Biochemist: The target is the plasmid mobilization relaxosome protein MobC: MAERKRAIQLKFYVTEQERTLIEEKMKLLQTDNLGAYLRKMAIDGYIIQLDYTAVKEQTAEIQKVGVNVNQIAKRVNSTGNAYKEDLEEIKGALDKIWQLQRYTLSKLR

The starting design is a 69-residue minibinder: SEELLEIAKRGIEQYKILYEQGLYPQMEVIRNILILVFRIMGVSPEEIEKAETPEEVIAAMERLYNENQ

Here is the predicted structure of the unmutated complex.
């Protein structure tokens, strides 16, 4: 018989709107296990909990990458051509997204 | 063209990892990257554009990649 691995209870309050948003996110992950969902989000997204400024900066960095990709797309559409510099910018966008993902994981060590 | 396929392969794998982690804003940016890459290759990205779920996006990306290597 295995010992109970999770012996500590966490309690907190949410608004009705917050509960609805959490349930909508859980549907996207096809889970009905609230504890597992919250543990995954809190542990895997650890940087959000540590520094709100860091979270806003990460969101802004993702938005900048999205804007840059859209600008490349507009240039390619308007000229009918993609240059070597456009390909390098696209690769840089993937690299940046990977770096931001890796930073999040490093905060869980 | 081989460079573009390499970019597409990288993007697809990263999209899958982000999906497992639930990082939807990053997933949307990668989806737009793949749309752009296939357009540069002369491949219609319509199947990706029409996809409504992450699973459908992945399937569309993989199908387009496999059909054009």
């Amino acid at each position: 018989m295995a010992e109970r691995k999770r012996a500590i209870q966490l309690k907190f309050y949410v608004t009705e709107q917050e509960r609805t948003l959490i349930e909508e996110k859980m549907k996207l992950l096809q889970t009905d296990n609230l504890g597992a969902y919250l543990r995954k989000m809190a542990i895997d997204g650890y940087i959000i909990q540590l520094d709100y400024t860091a979270v806003k900066e990460q969101t802004a960095e993702i938005q900048k990458v999205g804007v840059n990709v859209n600008q490349i797309a507009k240039r390619v559409n308007s000229t009918g051509n993609a240059y070597k510099e456009d390909l390098e910018e696209i690769k840089g966008a993937l690299d940046k997204i990977w770096q931001l993902q890796r930073y999040t994981l490093s905060k869980l060590r | 063209s081989e460079e573009l396929l390499e970019i597409a392969k990288r993007g697809i794998e990263q999209y899958k990892i982000l999906y497992e982690q639930g990082l939807y804003p990053q997933m949307e940016v990668i989806r737009n990257i793949l749309i752009l890459v296939f357009r540069i290759m002369g491949v219609s990205p319509e199947e990706i554009e029409k996809a409504e779920t992450p699973e459908e996006v992945i399937a569309a990306m993989e199908r387009l990649y496999n059909e054009n290597q």

Where do they meet?

Structural biologist: Binder helices 1 and 2 cover a largely hydrophobic, helical face of the target, including Ile62, Val69, Ile90, Leu94 and Ile97, with charged Lys91 and Asp95 alongside. Every structure and binding effect here is computed, not measured.

Biochemist: In the binder, take leucine 4 to methionine, leucine 36 to alanine and isoleucine 40 to leucine. Leu4 touches target Leu87, Leu36 meets Ile72, Ala73, Val76 and Ile90, and Ile40 meets Val76 and Ala82. What is the impact?

Structural biologist: Predicted binding falls sharply, with no reliable pose. Alanine may leave a hydrophobic gap, but the mutations can't be separated.

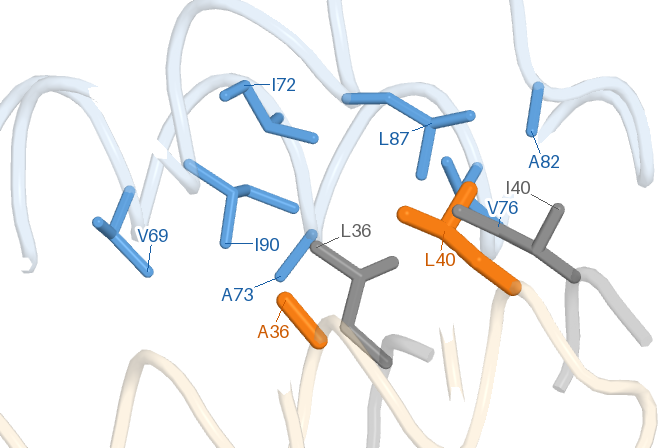
Leucine 36 to alanine and isoleucine 40 to leucine near target Ile72, Val76 and Ile90, with old side chains gray, new ones orange and target residues blue. In every panel, a dashed line is a polar contact in that particular model; only those that persist from model to model count as bonds in the text.

Biochemist: Should I prioritize isoleucine 7 to tyrosine with glutamine 14 to leucine? In helix 1, Ile7 touches target Lys91 and Gln14 hydrogen-bonds to Leu94's backbone.

Structural biologist: Yes, predicted binding rises, and this becomes the parent sequence. Tyr7 spans target Leu87, Ile90, Lys91 and Leu94, while Leu14 meets Ile97, Trp98 and Gln101. Together they probably bury more nonpolar surface.

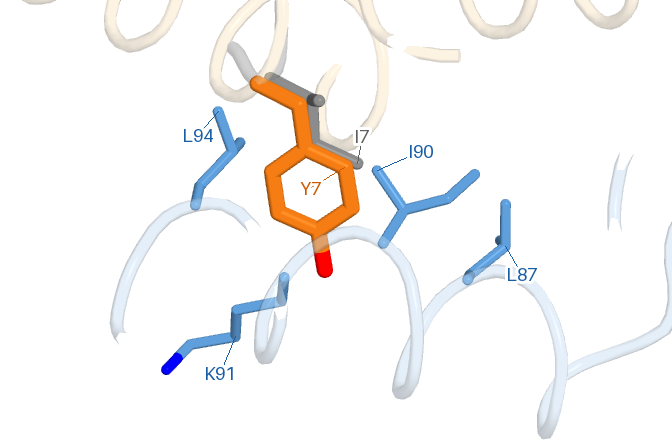
Isoleucine 7 to tyrosine beside target Leu87, Ile90, Lys91 and Leu94.

Biochemist: Can I safely order leucine 14 to methionine, glutamine 21 to tryptophan and asparagine 32 to isoleucine? Leu14 has those contacts, Gln21 hydrogen-bonds to target Gln101 and touches Leu105, and Asn32 grazes Val69.

Structural biologist: No, expect a steep drop. No credible complex emerges, so the cause is unclear.

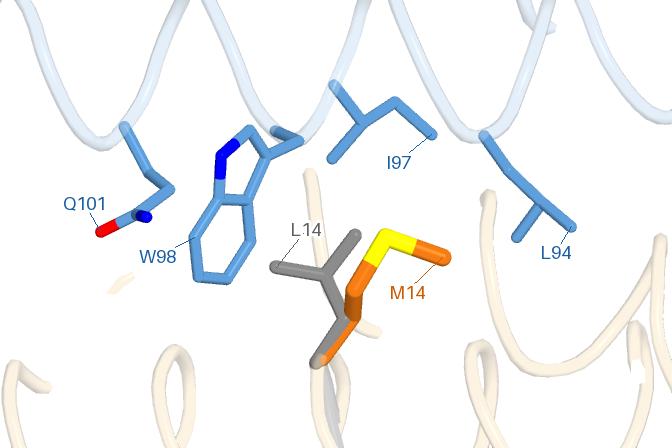
Leucine 14 to methionine, overlaid on the parent pose near target Ile97 and Trp98.

Biochemist: Better or worse after proline 25 to lysine and leucine 36 to isoleucine? In helix 2, Pro25 skims target Ile62 and Leu36 fills the patch around Ile72.

Structural biologist: Far worse, the prediction says. Lys25 only brushes target Thr59, and Ile36 trades Val76 for Val69. Isoleucine's branching may fit poorly, or losing proline may matter.

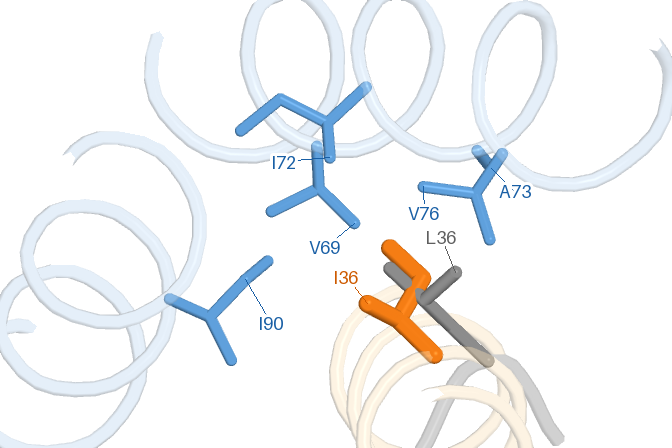
Leucine 36 to isoleucine among target Val69, Ile72 and Val76.

Biochemist: Rate tyrosine 7 to phenylalanine with isoleucine 40 to valine. Tyr7 lies by target Lys91, and Ile40 by Val76 and Ala82.

Structural biologist: Negative for predicted affinity. Both keep their partners, so the contacts don't explain it.

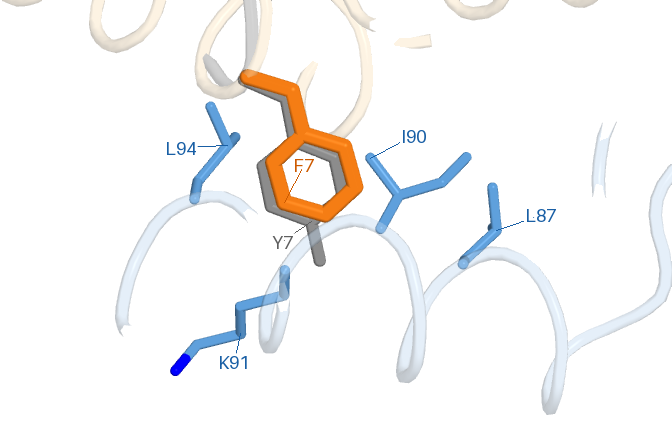
Tyrosine 7 to phenylalanine near target Leu87 and Lys91.

Biochemist: What do isoleucine 33 to phenylalanine and leucine 36 to alanine do? Ile33 bridges target Val69 and Leu94, near Leu36's patch.

Structural biologist: Computed binding decreases greatly, without a dependable pose. The ring might crowd the interface, or alanine underfill it.

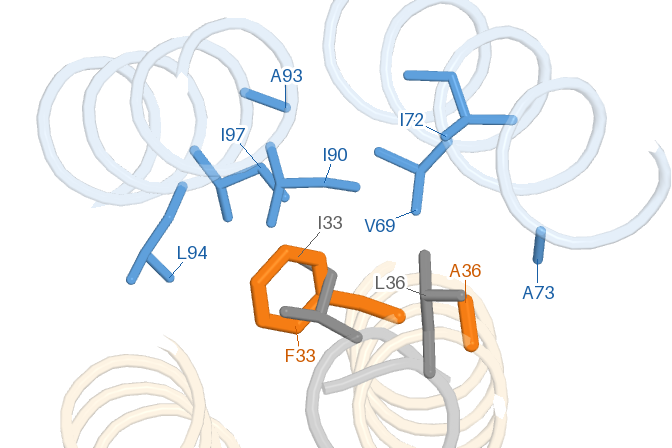
Isoleucine 33 to phenylalanine and leucine 36 to alanine near target Val69, Ile72 and Leu94.

Biochemist: Is glycine 11 to glutamate with leucine 36 to glutamine a priority? Gly11 grazes target Leu94, and Leu36 still covers Ile72 and Ile90.

Structural biologist: No, predicted binding plunges and the placement is uncertain. Both put polar groups against hydrophobic surface, which is plausibly costly.

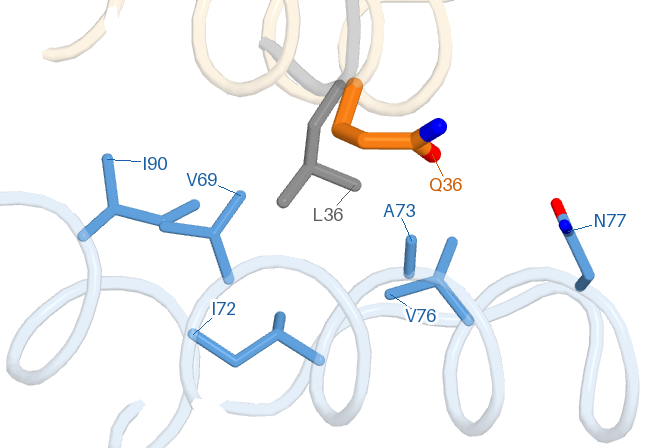
Leucine 36 to glutamine, overlaid on the parent pose near target Ile72 and Ile90.

Biochemist: Can I order lysine 9 to arginine, leucine 18 to proline and leucine 23 to methionine without losing binding? Lys9 has no stable partner, Leu18 rests on target Gln101, and Leu23, in the loop, skims it.

Structural biologist: Yes, predicted binding improves, giving a new parent sequence. Arg9 stays unengaged, Pro18 only brushes target Gln101, and Met23 reaches Thr104. Binder Leu14 adds a backbone hydrogen bond to Gln101. Proline usually disrupts helices, so local reshaping may contribute, but no mutation earns individual credit.

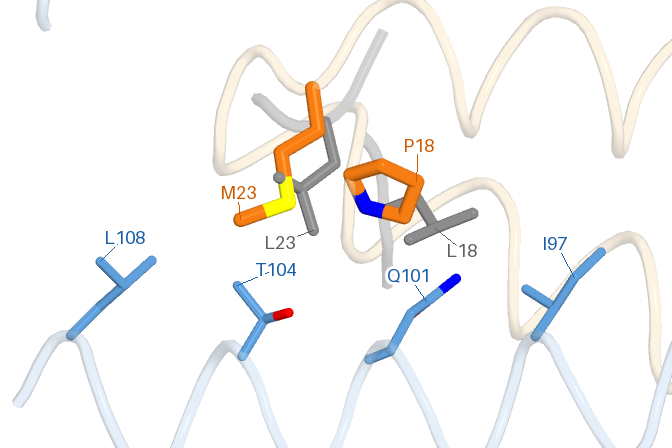
Leucine 18 to proline and leucine 23 to methionine near target Gln101 and Thr104.

Biochemist: Would tyrosine 7 to valine bind better or worse? The ring covers target Leu87, Ile90, Lys91 and Leu94.

Structural biologist: Worse, as modelled. Valine keeps only Lys91 and Leu94, apparently too short to cover the patch.

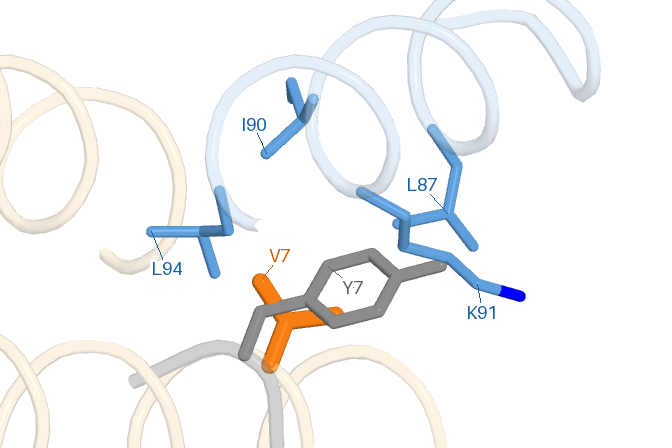
Tyrosine 7 to valine beside target Leu87, Ile90, Lys91 and Leu94.

Biochemist: How do you rate glycine 11 to leucine, isoleucine 17 to asparagine and valine 29 to alanine? Gly11 skims target Leu94, Ile17 touches Gln101, and Val29 meets Ile62, Val65 and Gly66.

Structural biologist: Strongly negative in the prediction, with no trustworthy pose. Crowding at 11 or lost packing at 17 and 29 could be responsible.

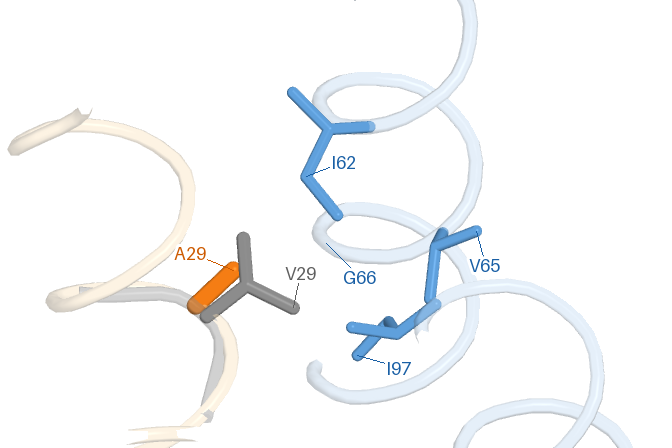
Valine 29 to alanine, overlaid on the parent pose near target Ile62, Val65 and Gly66.

Biochemist: What is the effect of glutamate 20 to methionine, isoleucine 30 to valine and isoleucine 40 to proline? Glu20 lacks a steady partner, Ile30 touches target Ile97, and Ile40 meets Val76 and Ala82.

Structural biologist: Predicted binding decreases heavily. The binder shifts: Met20 stays free and Val30 keeps target Ile97, but Pro40 moves to Leu87. Proline may distort helix 2.

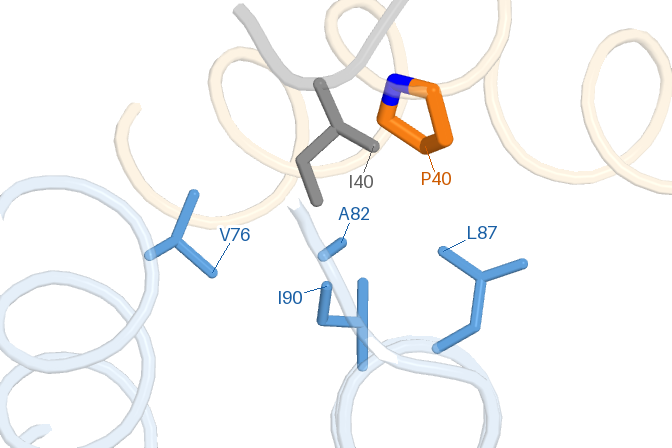
Isoleucine 40 to proline near target Val76, Ala82 and Leu87.

Biochemist: Should I favor glycine 11 to methionine with threonine 53 to valine? Gly11 lies near target Leu94, while Thr53, in a loop, makes no lasting contact.

Structural biologist: No, computed binding falls steeply, without a convincing pose. Every larger residue tried at 11 shares this result, suggesting little room, though none comes alone.

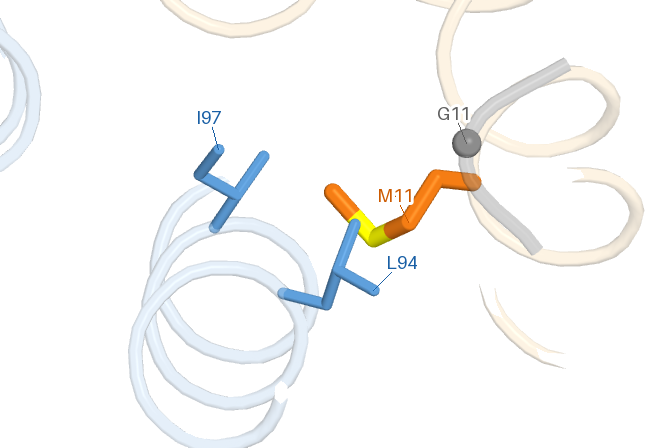
Glycine 11 to methionine, overlaid on the parent pose near target Leu94 and Ile97.

Biochemist: Is isoleucine 17 to phenylalanine safe to order? Ile17, in helix 1, touches target Gln101.

Structural biologist: Yes, binding is predicted to improve, and it joins the parent sequence. Phe17 keeps Gln101 and adds target Thr104 and Leu105, so the larger ring probably extends the buried surface.

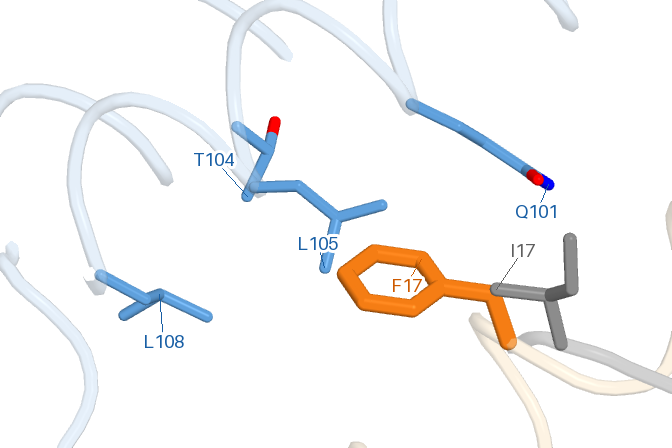
Isoleucine 17 to phenylalanine against target Gln101, Thr104 and Leu105.

Biochemist: Better or worse with arginine 10 to alanine and methionine 23 to phenylalanine? Arg10 forms a salt bridge with target Asp95 and touches Leu94, near like-charged Lys91. Met23 now rests on Gln58.

Structural biologist: Worse, by prediction. Ala10 loses contact and Phe23 merely grazes target Thr104. The missing salt bridge and packing may both count.

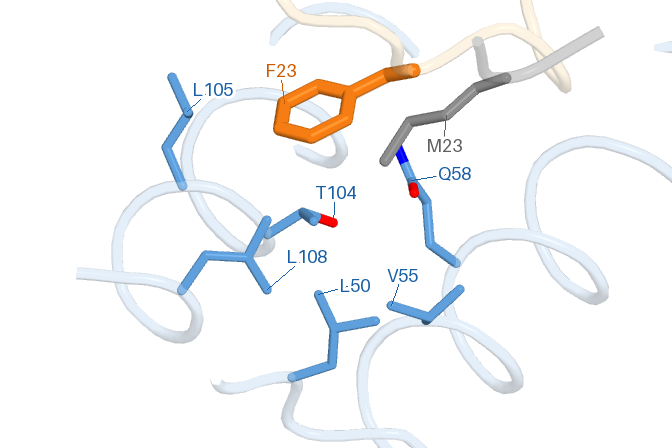
Methionine 23 to phenylalanine near target Gln58 and Thr104.

Biochemist: Rate tyrosine 7 to isoleucine, methionine 23 to leucine and valine 29 to isoleucine. Tyr7 covers the target's Leu87 patch, Met23 touches Gln58, and Val29 meets Ile62, Val65 and Gly66.

Structural biologist: Negative, the model suggests. Ile7 retains only target Lys91, Leu23 disengages and Ile29 loses Val65. Thinner packing is the likely reason.

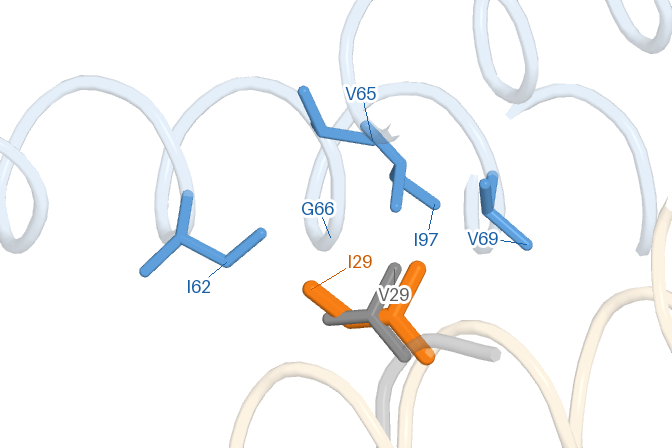
Valine 29 to isoleucine near target Ile62, Val65 and Gly66.

Biochemist: What is the impact of tyrosine 7 to isoleucine, arginine 10 to glutamate and leucine 36 to alanine? Tyr7 lies against target Lys91, Arg10 pairs with Asp95, and Leu36 fills the Ile72 patch.

Structural biologist: Predicted binding decreases greatly. Here Ile7 keeps tyrosine's partners. Glu10 pairs with target Lys91 and hydrogen-bonds to Trp98, but sits near like-charged Asp95. Ala36 only skims Val69, Asn70 and Ala73, so lost hydrophobic packing may contribute.

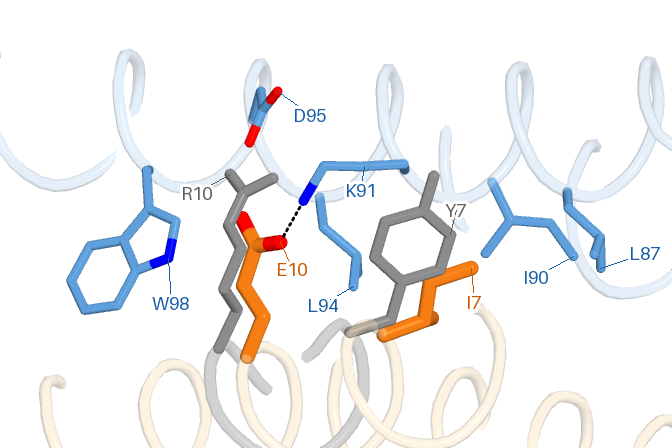
Tyrosine 7 to isoleucine and arginine 10 to glutamate near target Lys91, Asp95 and Trp98.

Biochemist: Which design comes out best?

Structural biologist: The parent sequence from the Phe17 round, predicted to bind far better than the start: SEELLEYARRGIELYKFPYEQGMYPQMEVIRNILILVFRIMGVSPEEIEKAETPEEVIAAMERLYNENQ

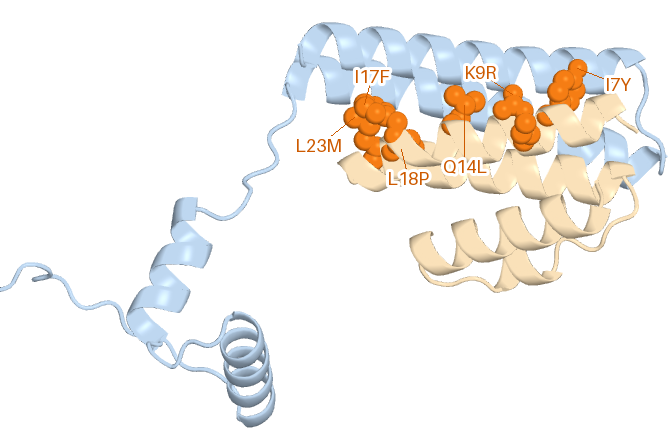
The final complex, with the target pale blue, the binder pale orange and mutated side chains as orange spheres.

Biochemist: What does this target want from a binder?

Structural biologist: The predictions favor broad hydrophobic coverage. On binder helix 1, that means tyrosine at 7 over target Leu87 and Ile90, leucine at 14 against Ile97 and Trp98, and phenylalanine at 17 reaching Thr104 and Leu105, with arginine at 10 pairing with Asp95. The best design also carries binder Pro18 and Met23, whose separate contributions are unknown.

On binder helix 2, they favor keeping aliphatic Val29, Ile30, Ile33, Leu36 and Ile40 along the target face from Ile62 to Ile97. They disfavor shrinking Tyr7 and, on evidence from combined mutations only, replacing Leu36, enlarging Gly11 or putting proline at 40.